The target was thioredoxin from Pseudomonadota: MSDLIKTITDASFEQDVINANKPVLVDFWAEWCGPCRALTPILEEVAATHGEQVTFAKINIDEHPQAPAKFGVMSIPTLILFKNGQVEAVKMGLLSKSQLSAFVESHV

The starting binder was a nanobody, numbered sequentially along its chain: EVQLVESGGGLVQPGRSLTLSCAASGFTISGALMGWYRQAPGKQRELVAAIYRDFTVAADSVKGRFTISRDNAKNSIYLQMNSLRPEDTALYYCAALVRGRSGAYWGQGTQVTVSS

This is the structural model for those sequences.
Amino acid sequence: MSDLIKTITDASFEQDVINANKPVLVDFWAEWCGPCRALTPILEEVAATHGEQVTFAKINIDEHPQAPAKFGVMSIPTLILFKNGQVEAVKMGLLSKSQLSAFVESHV
Amino acid sequence: EVQLVESGGGLVQPGRSLTLSCAASGFTISGALMGWYRQAPGKQRELVAAIYRDFTVAADSVKGRFTISRDNAKNSIYLQMNSLRPEDTALYYCAALVRGRSGAYWGQGTQVTVSS
């Protein structure tokens, strides 16, 4: 995992996401999820171009159960864009680079 | 085959209580993220309550009135709905995120109608 994607936890979620100074895109994932692993390089590509405008982050739902329960994450991968500590938008499933770029651009 | 079957919906008067049930088959619910969603006519489906491991959550609109619970022996989750209001009228769905399966699984839904 490159340093373009921040690893967050249930313990850090308030500070890293809710109280963040800029929008945070959170990737909810798990080791057993093939499409989640396929999304990672796409996230890195988009983070390289949009990382100054949006913080790109991931949280492992097996290790950190509180956030996925709180936000009702019923499929993975799920991307939730947080803005000012609130859910701005949700996308479920694997996205192409152009789909992810469009999603980020339309909400920041 | 994963299946979720909801039951317990019906027509009730405001202020009354109702318990919804969701029986799961094809997986063990103890390792899954389980939830109740609802969809009123003309509205988007919204989360009502969820349970994962030892953590539960309820939507702000139902906090203090609705309680999710899980019975691992019956492989089922429940939604206890107290102090029902007309705005709780909706089709209620059981949903699951099953470990090892990345997509969501949904039941067919059970209708709850709160009316005088």
């Amino acid at each position: 995992m490159s340093d373009l994607i921040k690893t967050i936890t249930d313990a850090s979620f308030e500070q890293d996401v809710i109280n963040a100074n800029k929008p945070v895109l959170v990737d909810f994932w798990a080791e057993w999820c093939g499409p989640c692993r396929a999304l990672t390089p796409i996230l890195e590509e988009v983070a390289a171009t949009h990382g100054e405008q949006v913080t790109f982050a991931k949280i492992n739902i097996d290790e950190h159960p509180q956030a996925p329960a709180k936000f009702g994450v019923m499929s993975i991968p799920t991307l939730i864009l947080f803005k000012n500590g609130q859910v701005e938008a949700v996308k479920m499933g694997l996205l192409s680079k152009s789909q992810l770029s469009a999603f980020v651009e339309s909400h920041v | 085959e994963v299946q979720l079957v909801e039951s317990g919906g019906g027509l009730v008067q405001p202020g009354r209580s109702l318990t919804l049930s969701c029986a799961a088959s094809g997986f063990t619910i103890s390792g899954a993220l389980m939830g109740w969603y609802r969809q009123a006519p003309g509205k988007q489906r919204e989360l009502v309550a969820a349970i994962y491991r030892d953590f539960t959550v309820a939507a702000d609109s139902v906090k203090g009135r609705f309680t999710i619970s899980r019975d691992n022996a019956k492989n089922s989750i429940y939604l206890q709905m107290n102090s029902l209001r007309p705005e709780d009228t909706a089709l209620y769905y059981c949903a699951a995120l099953v470990r090892g399966r990345s997509g969501a699984y949904w039941g067919q839904g059970t209708q709850v109608t709160v009316s005088s």

All structures and effects on binding described here were computed, and none was tested experimentally.

## Mutant 1: V57->L

With V57->L in the binder's CDR2, the complex was predicted to be far less stable. V57 had rested against target A69 and K70, whereas the mutant could not be placed reliably on the target. Leucine's longer side chain may have crowded that helix. The starting sequence remained the working design.

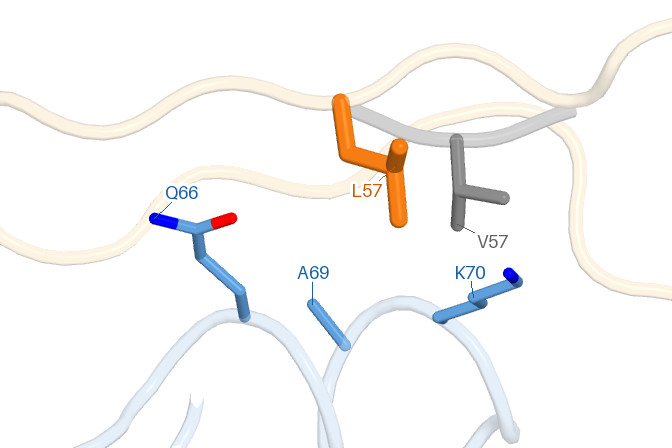
V57->L beside target Q66, A69 and K70, with the old side chain gray, the new one orange and target residues blue. The close-ups each come from a single predicted structure, whose polar contacts are dashed; only those that persist from model to model count as bonds in the text.

## Mutant 2: Y52->D and F55->Y

For the CDR2 pair Y52->D and F55->Y, the computed verdict was strongly destabilizing. Y52 had hydrogen-bonded to the backbone of target I61 and touched P65 and P68, while binder F55 lay against target P65 and Q66. No dependable binding position emerged. A charge beside nonpolar proline rings could have been costly, but either substitution might have been responsible.

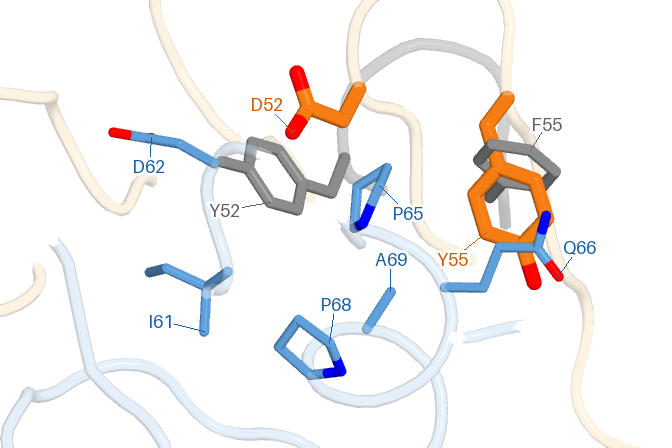
Y52->D and F55->Y near target I61, P65, Q66 and P68.

## Mutant 3: L33->I and V57->I

Carrying L33->I and V57->I, the binder fell far short of the working design in the predictions. L33, in CDR1, had contacted target P68 and M74, and binder V57 had met target A69 and K70. Both substitutions changed shape while staying hydrophobic, but the mutant's uncertain placement left no contacts to explain the loss.

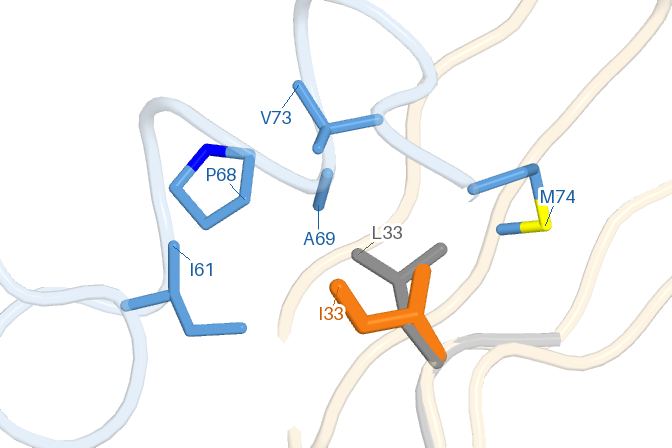
L33->I near target P68, A69 and M74.

## Mutant 4: R53->T and A104->L

The mutant with R53->T and A104->L showed greatly reduced predicted binding. R53, in CDR2, had hydrogen-bonded to the backbone of target D62 and leaned on P65, while A104, in CDR3, touched target M74. Threonine may have been too short or leucine too bulky, though there was no trustworthy model of the complex to check.

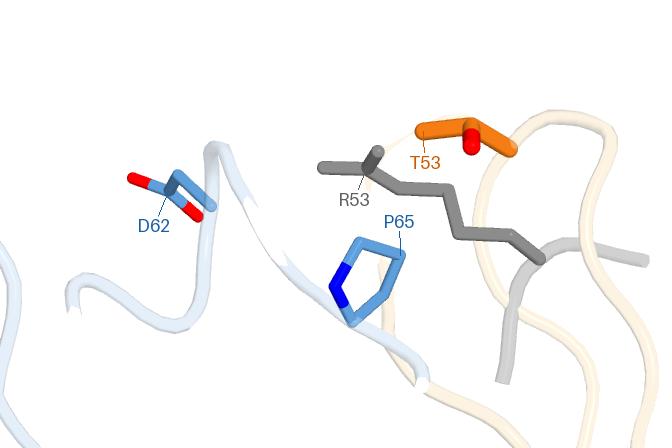
R53->T beside target D62 and P65.

## Mutant 5: R53->F and A104->L

Once the binder acquired R53->F and A104->L, the complex was expected to be much less stable. Its geometry was again uncertain. Phenylalanine's side chain could not donate a hydrogen bond to target D62, but the leucine near target M74, shared with the previous mutant, was also a suspect.

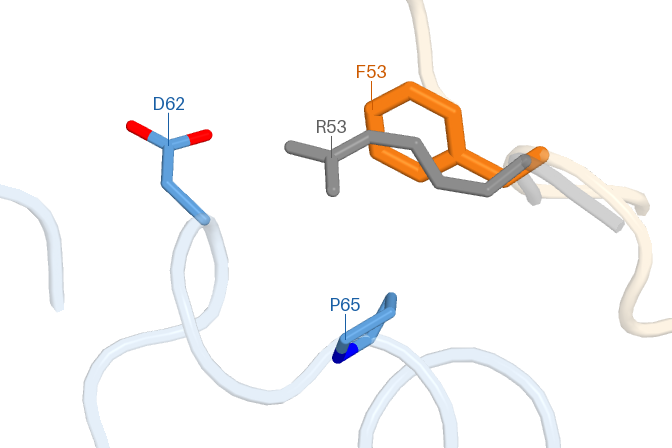
R53->F beside target D62 and P65.

## Mutant 6: A104->W

The single substitution A104->W was computed to be severely destabilizing. Alanine had fitted against target M74, and with tryptophan the binder found no convincing position. This isolated position 104 and suggested that it had little spare room, consistent with both leucine mutants.

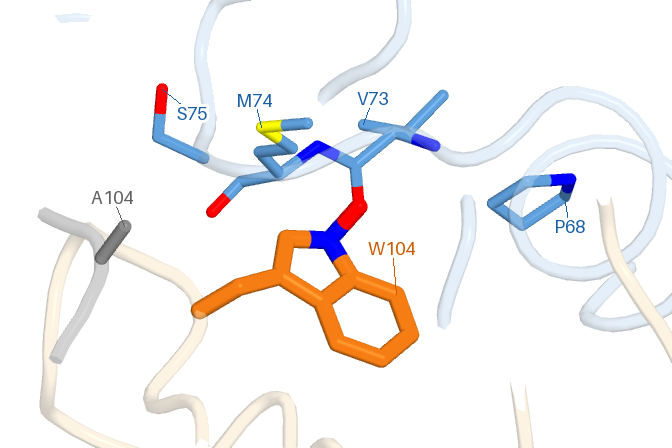
A104->W near target V73, M74 and S75.

## Mutant 7: A50->W and A104->F

Assessed with A50->W and A104->F, the modelled binder performed far below the working design. A50, in CDR2, had only grazed target A69, and binder A104 had met target M74. No reliable arrangement accommodated the new rings. Crowding was plausible at either site, and the starting sequence was still the working design.

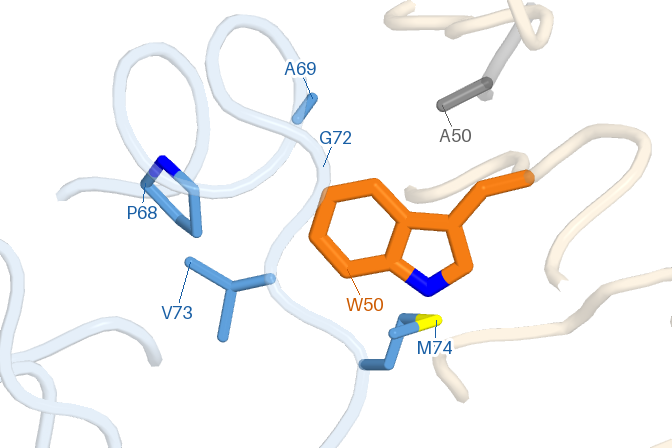
A50->W near target A69, G72 and M74.

## Mutant 8: Y52->V

The Y52->V mutant showed improved predicted binding and became the working design. Valine kept tyrosine's contact with target P65 but gave up P68 and the hydrogen bond to the I61 backbone.

Elsewhere, binder L33, A50 and F55 all gained packing against target A69, while binder F55, A95 and L97 lost contact with target P65, M74 and S75, respectively. A smaller, nonpolar residue may have let the binder settle better against the helix, which the charged aspartate tried earlier might not have allowed. In this case, a hydrogen bond proved dispensable.

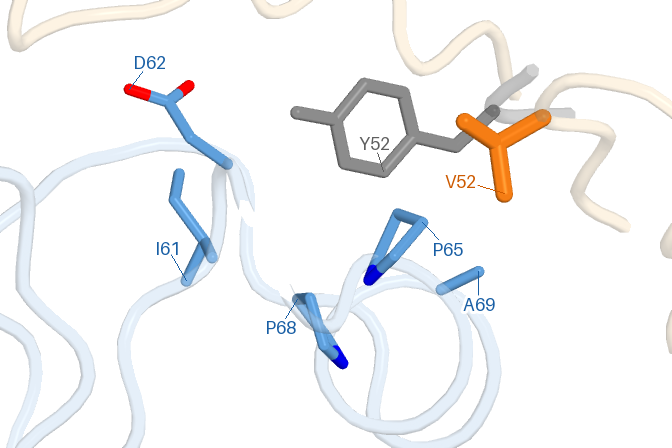
Y52->V near target I61, P65, P68 and A69.

## Mutant 9: V57->A and L97->R

Given V57->A and L97->R, the complex was predicted to be about as stable as before, and neither substitution was kept. A57 still touched target K70. R97, in CDR3, retained leucine's contact with target M74, reached I61 and hydrogen-bonded to the V73 backbone.

However, binder R99 lost its packing on target W32 and its salt bridge to D62, and binder A104 lost a backbone hydrogen bond with target M74. The gains and losses appeared to cancel.

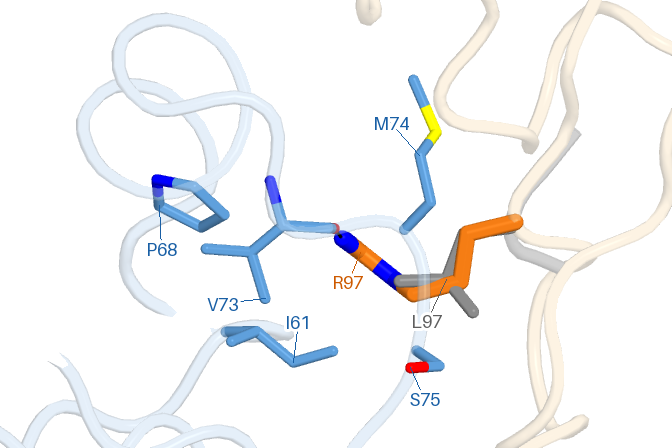
L97->R near target I61, V73 and M74.

## Mutant 10: L33->I and S102->A

Together, L33->I and S102->A were computed to be stabilizing, and both entered the working design. I33 exchanged leucine's contact with target M74 for P65 while keeping P68 and A69, and binder F55 gained target K70. In CDR3, A102 preserved serine's packing and backbone hydrogen bond with target I76, so those contacts needed no hydroxyl.

Neither substitution could be credited alone. The result cast suspicion on V57->I in mutant 3, although the surrounding sequence had since changed.

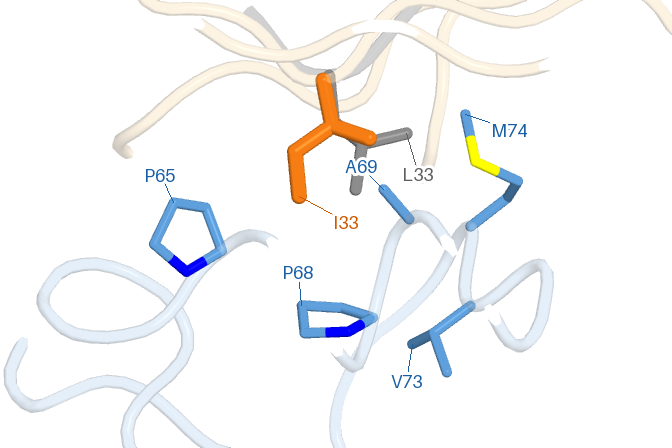
L33->I near target P65, P68, A69 and M74.

## Mutant 11: L97->V

With L97->V, the binder was predicted to trail the working design by a wide margin. Valine still touched target M74, but binder R99 lost its packing against target W32, as did binder A102 against target I76. Leucine's extra reach may have helped hold the rest of CDR3 in place.

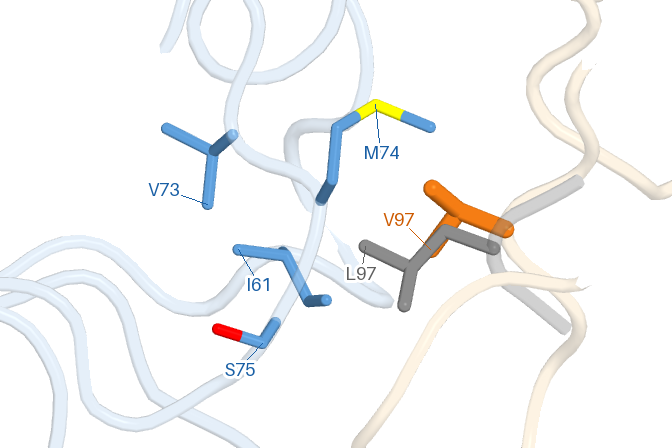
L97->V near target I61, M74 and S75.

## Mutant 12: I33->V and L97->D

The mutant combining I33->V and L97->D showed much weaker modelled binding. I33 had lain against target P65, P68 and A69, and binder L97 against target M74, but the new complex was too uncertain to interpret. Burying a carboxylate beside methionine was a plausible penalty, perhaps compounded by shortening position 33.

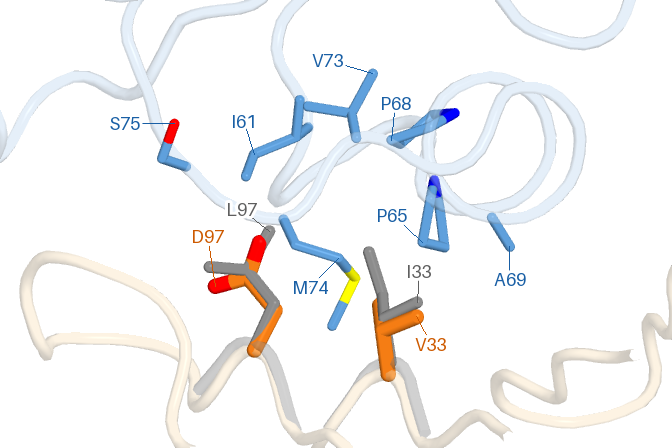
I33->V and L97->D, overlaid on the working design's pose, near target P65, P68, A69 and M74.

## Mutant 13: A102->E and G103->E

With A102->E and G103->E in the binder, the complex was expected to be more stable, and both were carried forward. E102 kept the backbone hydrogen bond with target I76, while its packing moved from I76 to target C33 and P35. Binder G103 had only brushed target M74 and S75, whereas E103 rested against S75.

Neither glutamate formed a salt bridge in the model. Added packing surface may therefore have mattered more than charge, though the substitutions were not separated.

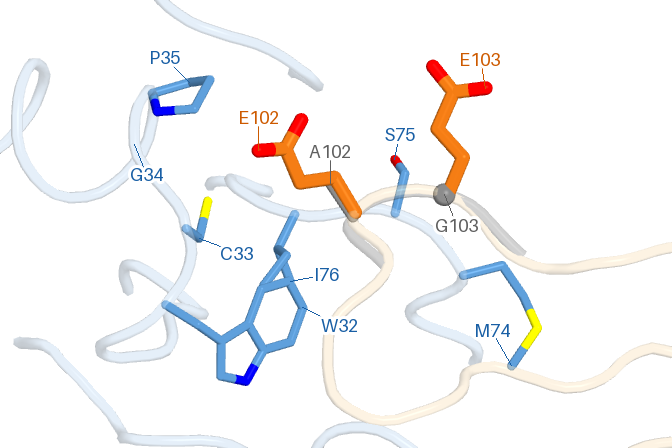
A102->E and G103->E near target C33, P35, S75 and I76.

## Mutant 14: E102->V

For E102->V, the computed verdict was roughly neutral, so the working design kept glutamate. Valine retained the contact with target C33 and the backbone hydrogen bond with I76, and traded packing on P35 for I76. This suggested that binder position 102 did not need a negative charge.

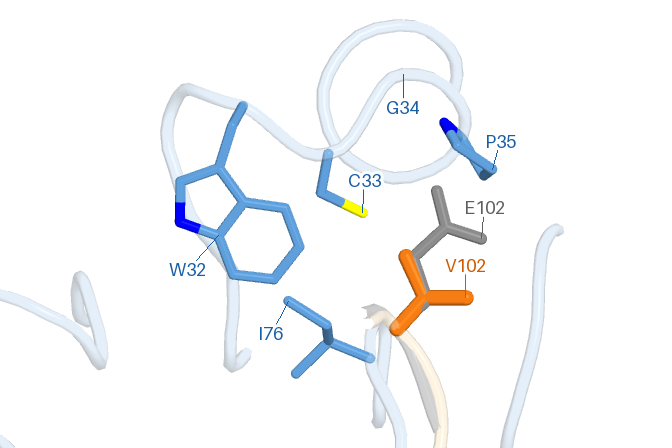
E102->V near target C33, P35 and I76.

## Mutant 15: A50->M and F55->N

The binder bearing A50->M and F55->N fared far worse than the working design in the predictions. M50 kept target A69 and added M74, while binder N55 kept target Q66 but lost A69. Binder I33 also left target P65, although binder E102 gained packing on target I76. Losing the aromatic ring or enlarging position 50 may have disturbed the fit along the helix.

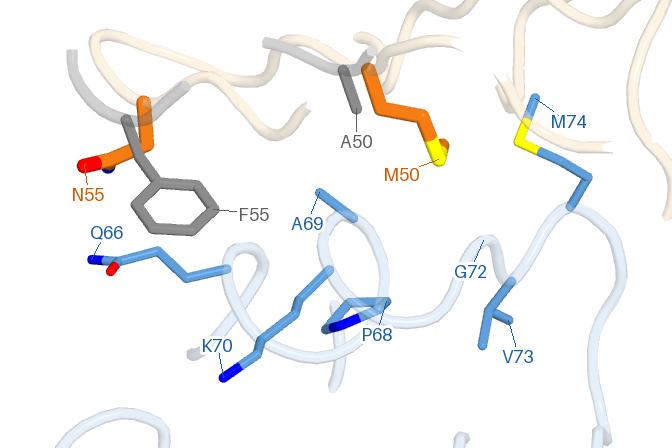
A50->M and F55->N near target Q66, A69 and M74.

## Mutant 16: A50->V and L97->W

The mutant with A50->V and L97->W showed sharply reduced predicted binding. V50 still met target A69, and binder W97 spread beyond target M74 to I61, V73, S75 and I76. Yet binder I33 lost target P65 and P68, and binder V57 lost target K70. The added bulk may have levered the binder off the helix, so broader contact at one position did not mean a better interface.

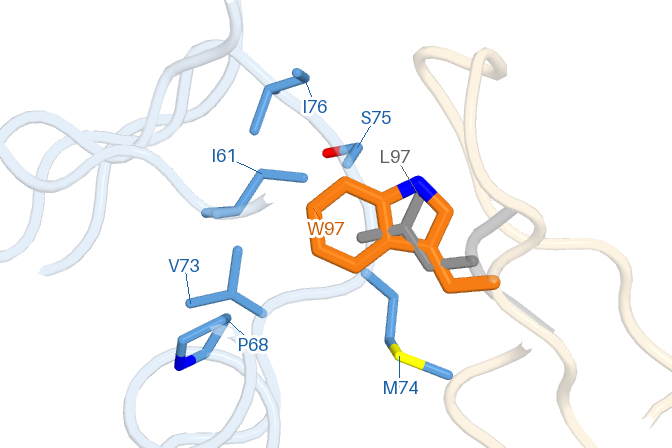
L97->W near target I61, V73, M74, S75 and I76.

## What the predictions favored

The best design carried L33->I, Y52->V, S102->E and G103->E. Its interface was modelled with confidence, and its predicted binding was far better than that of the starting nanobody.

Its sequence was: EVQLVESGGGLVQPGRSLTLSCAASGFTISGAIMGWYRQAPGKQRELVAAIVRDFTVAADSVKGRFTISRDNAKNSIYLQMNSLRPEDTALYYCAALVRGREEAYWGQGTQVTVSS

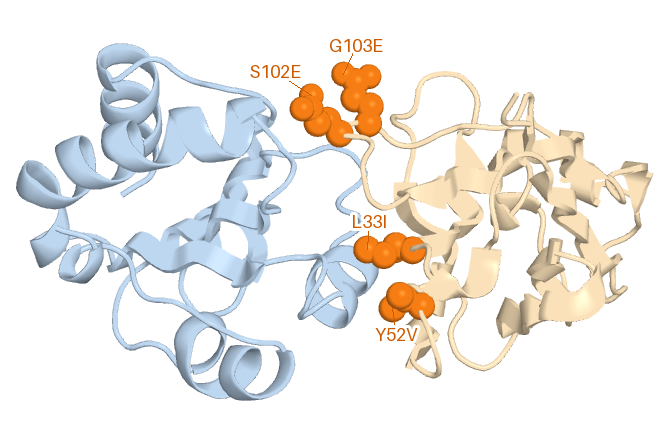
The final complex, with the target pale blue, the binder pale orange and the side chains that differ from the start as orange spheres.

Against the target's helical patch from P65 to K70, the predictions favored compact nonpolar binder residues, namely I33, A50, V52 and V57, alongside aromatic F55. Target M74 formed another hydrophobic center, surrounded by binder L97 and A104 and framework residues Y37 and W106.

Polar contacts bordered this packing. Binder Y37 and R53 hydrogen-bonded to the backbones of target G72 and D62, respectively, and binder R99 formed a salt bridge with target D62 while lying against W32. The binder's backbone at 102 and 104 paired with target I76 and M74. Position 102 accepted glutamate or valine, with binder E103 resting on target S75.

The clearest things to avoid, each isolated by a single substitution, were leucine at binder position 57, tryptophan at 104 and valine at 97. Larger residues at 50, aspartate at 52 or 97, and replacements of R53 or F55 were disfavored only in pairs, so those warnings were less certain. Overall, the predictions favored side chains sized to let the binder meet the target's helix and its M74 loop at the same time.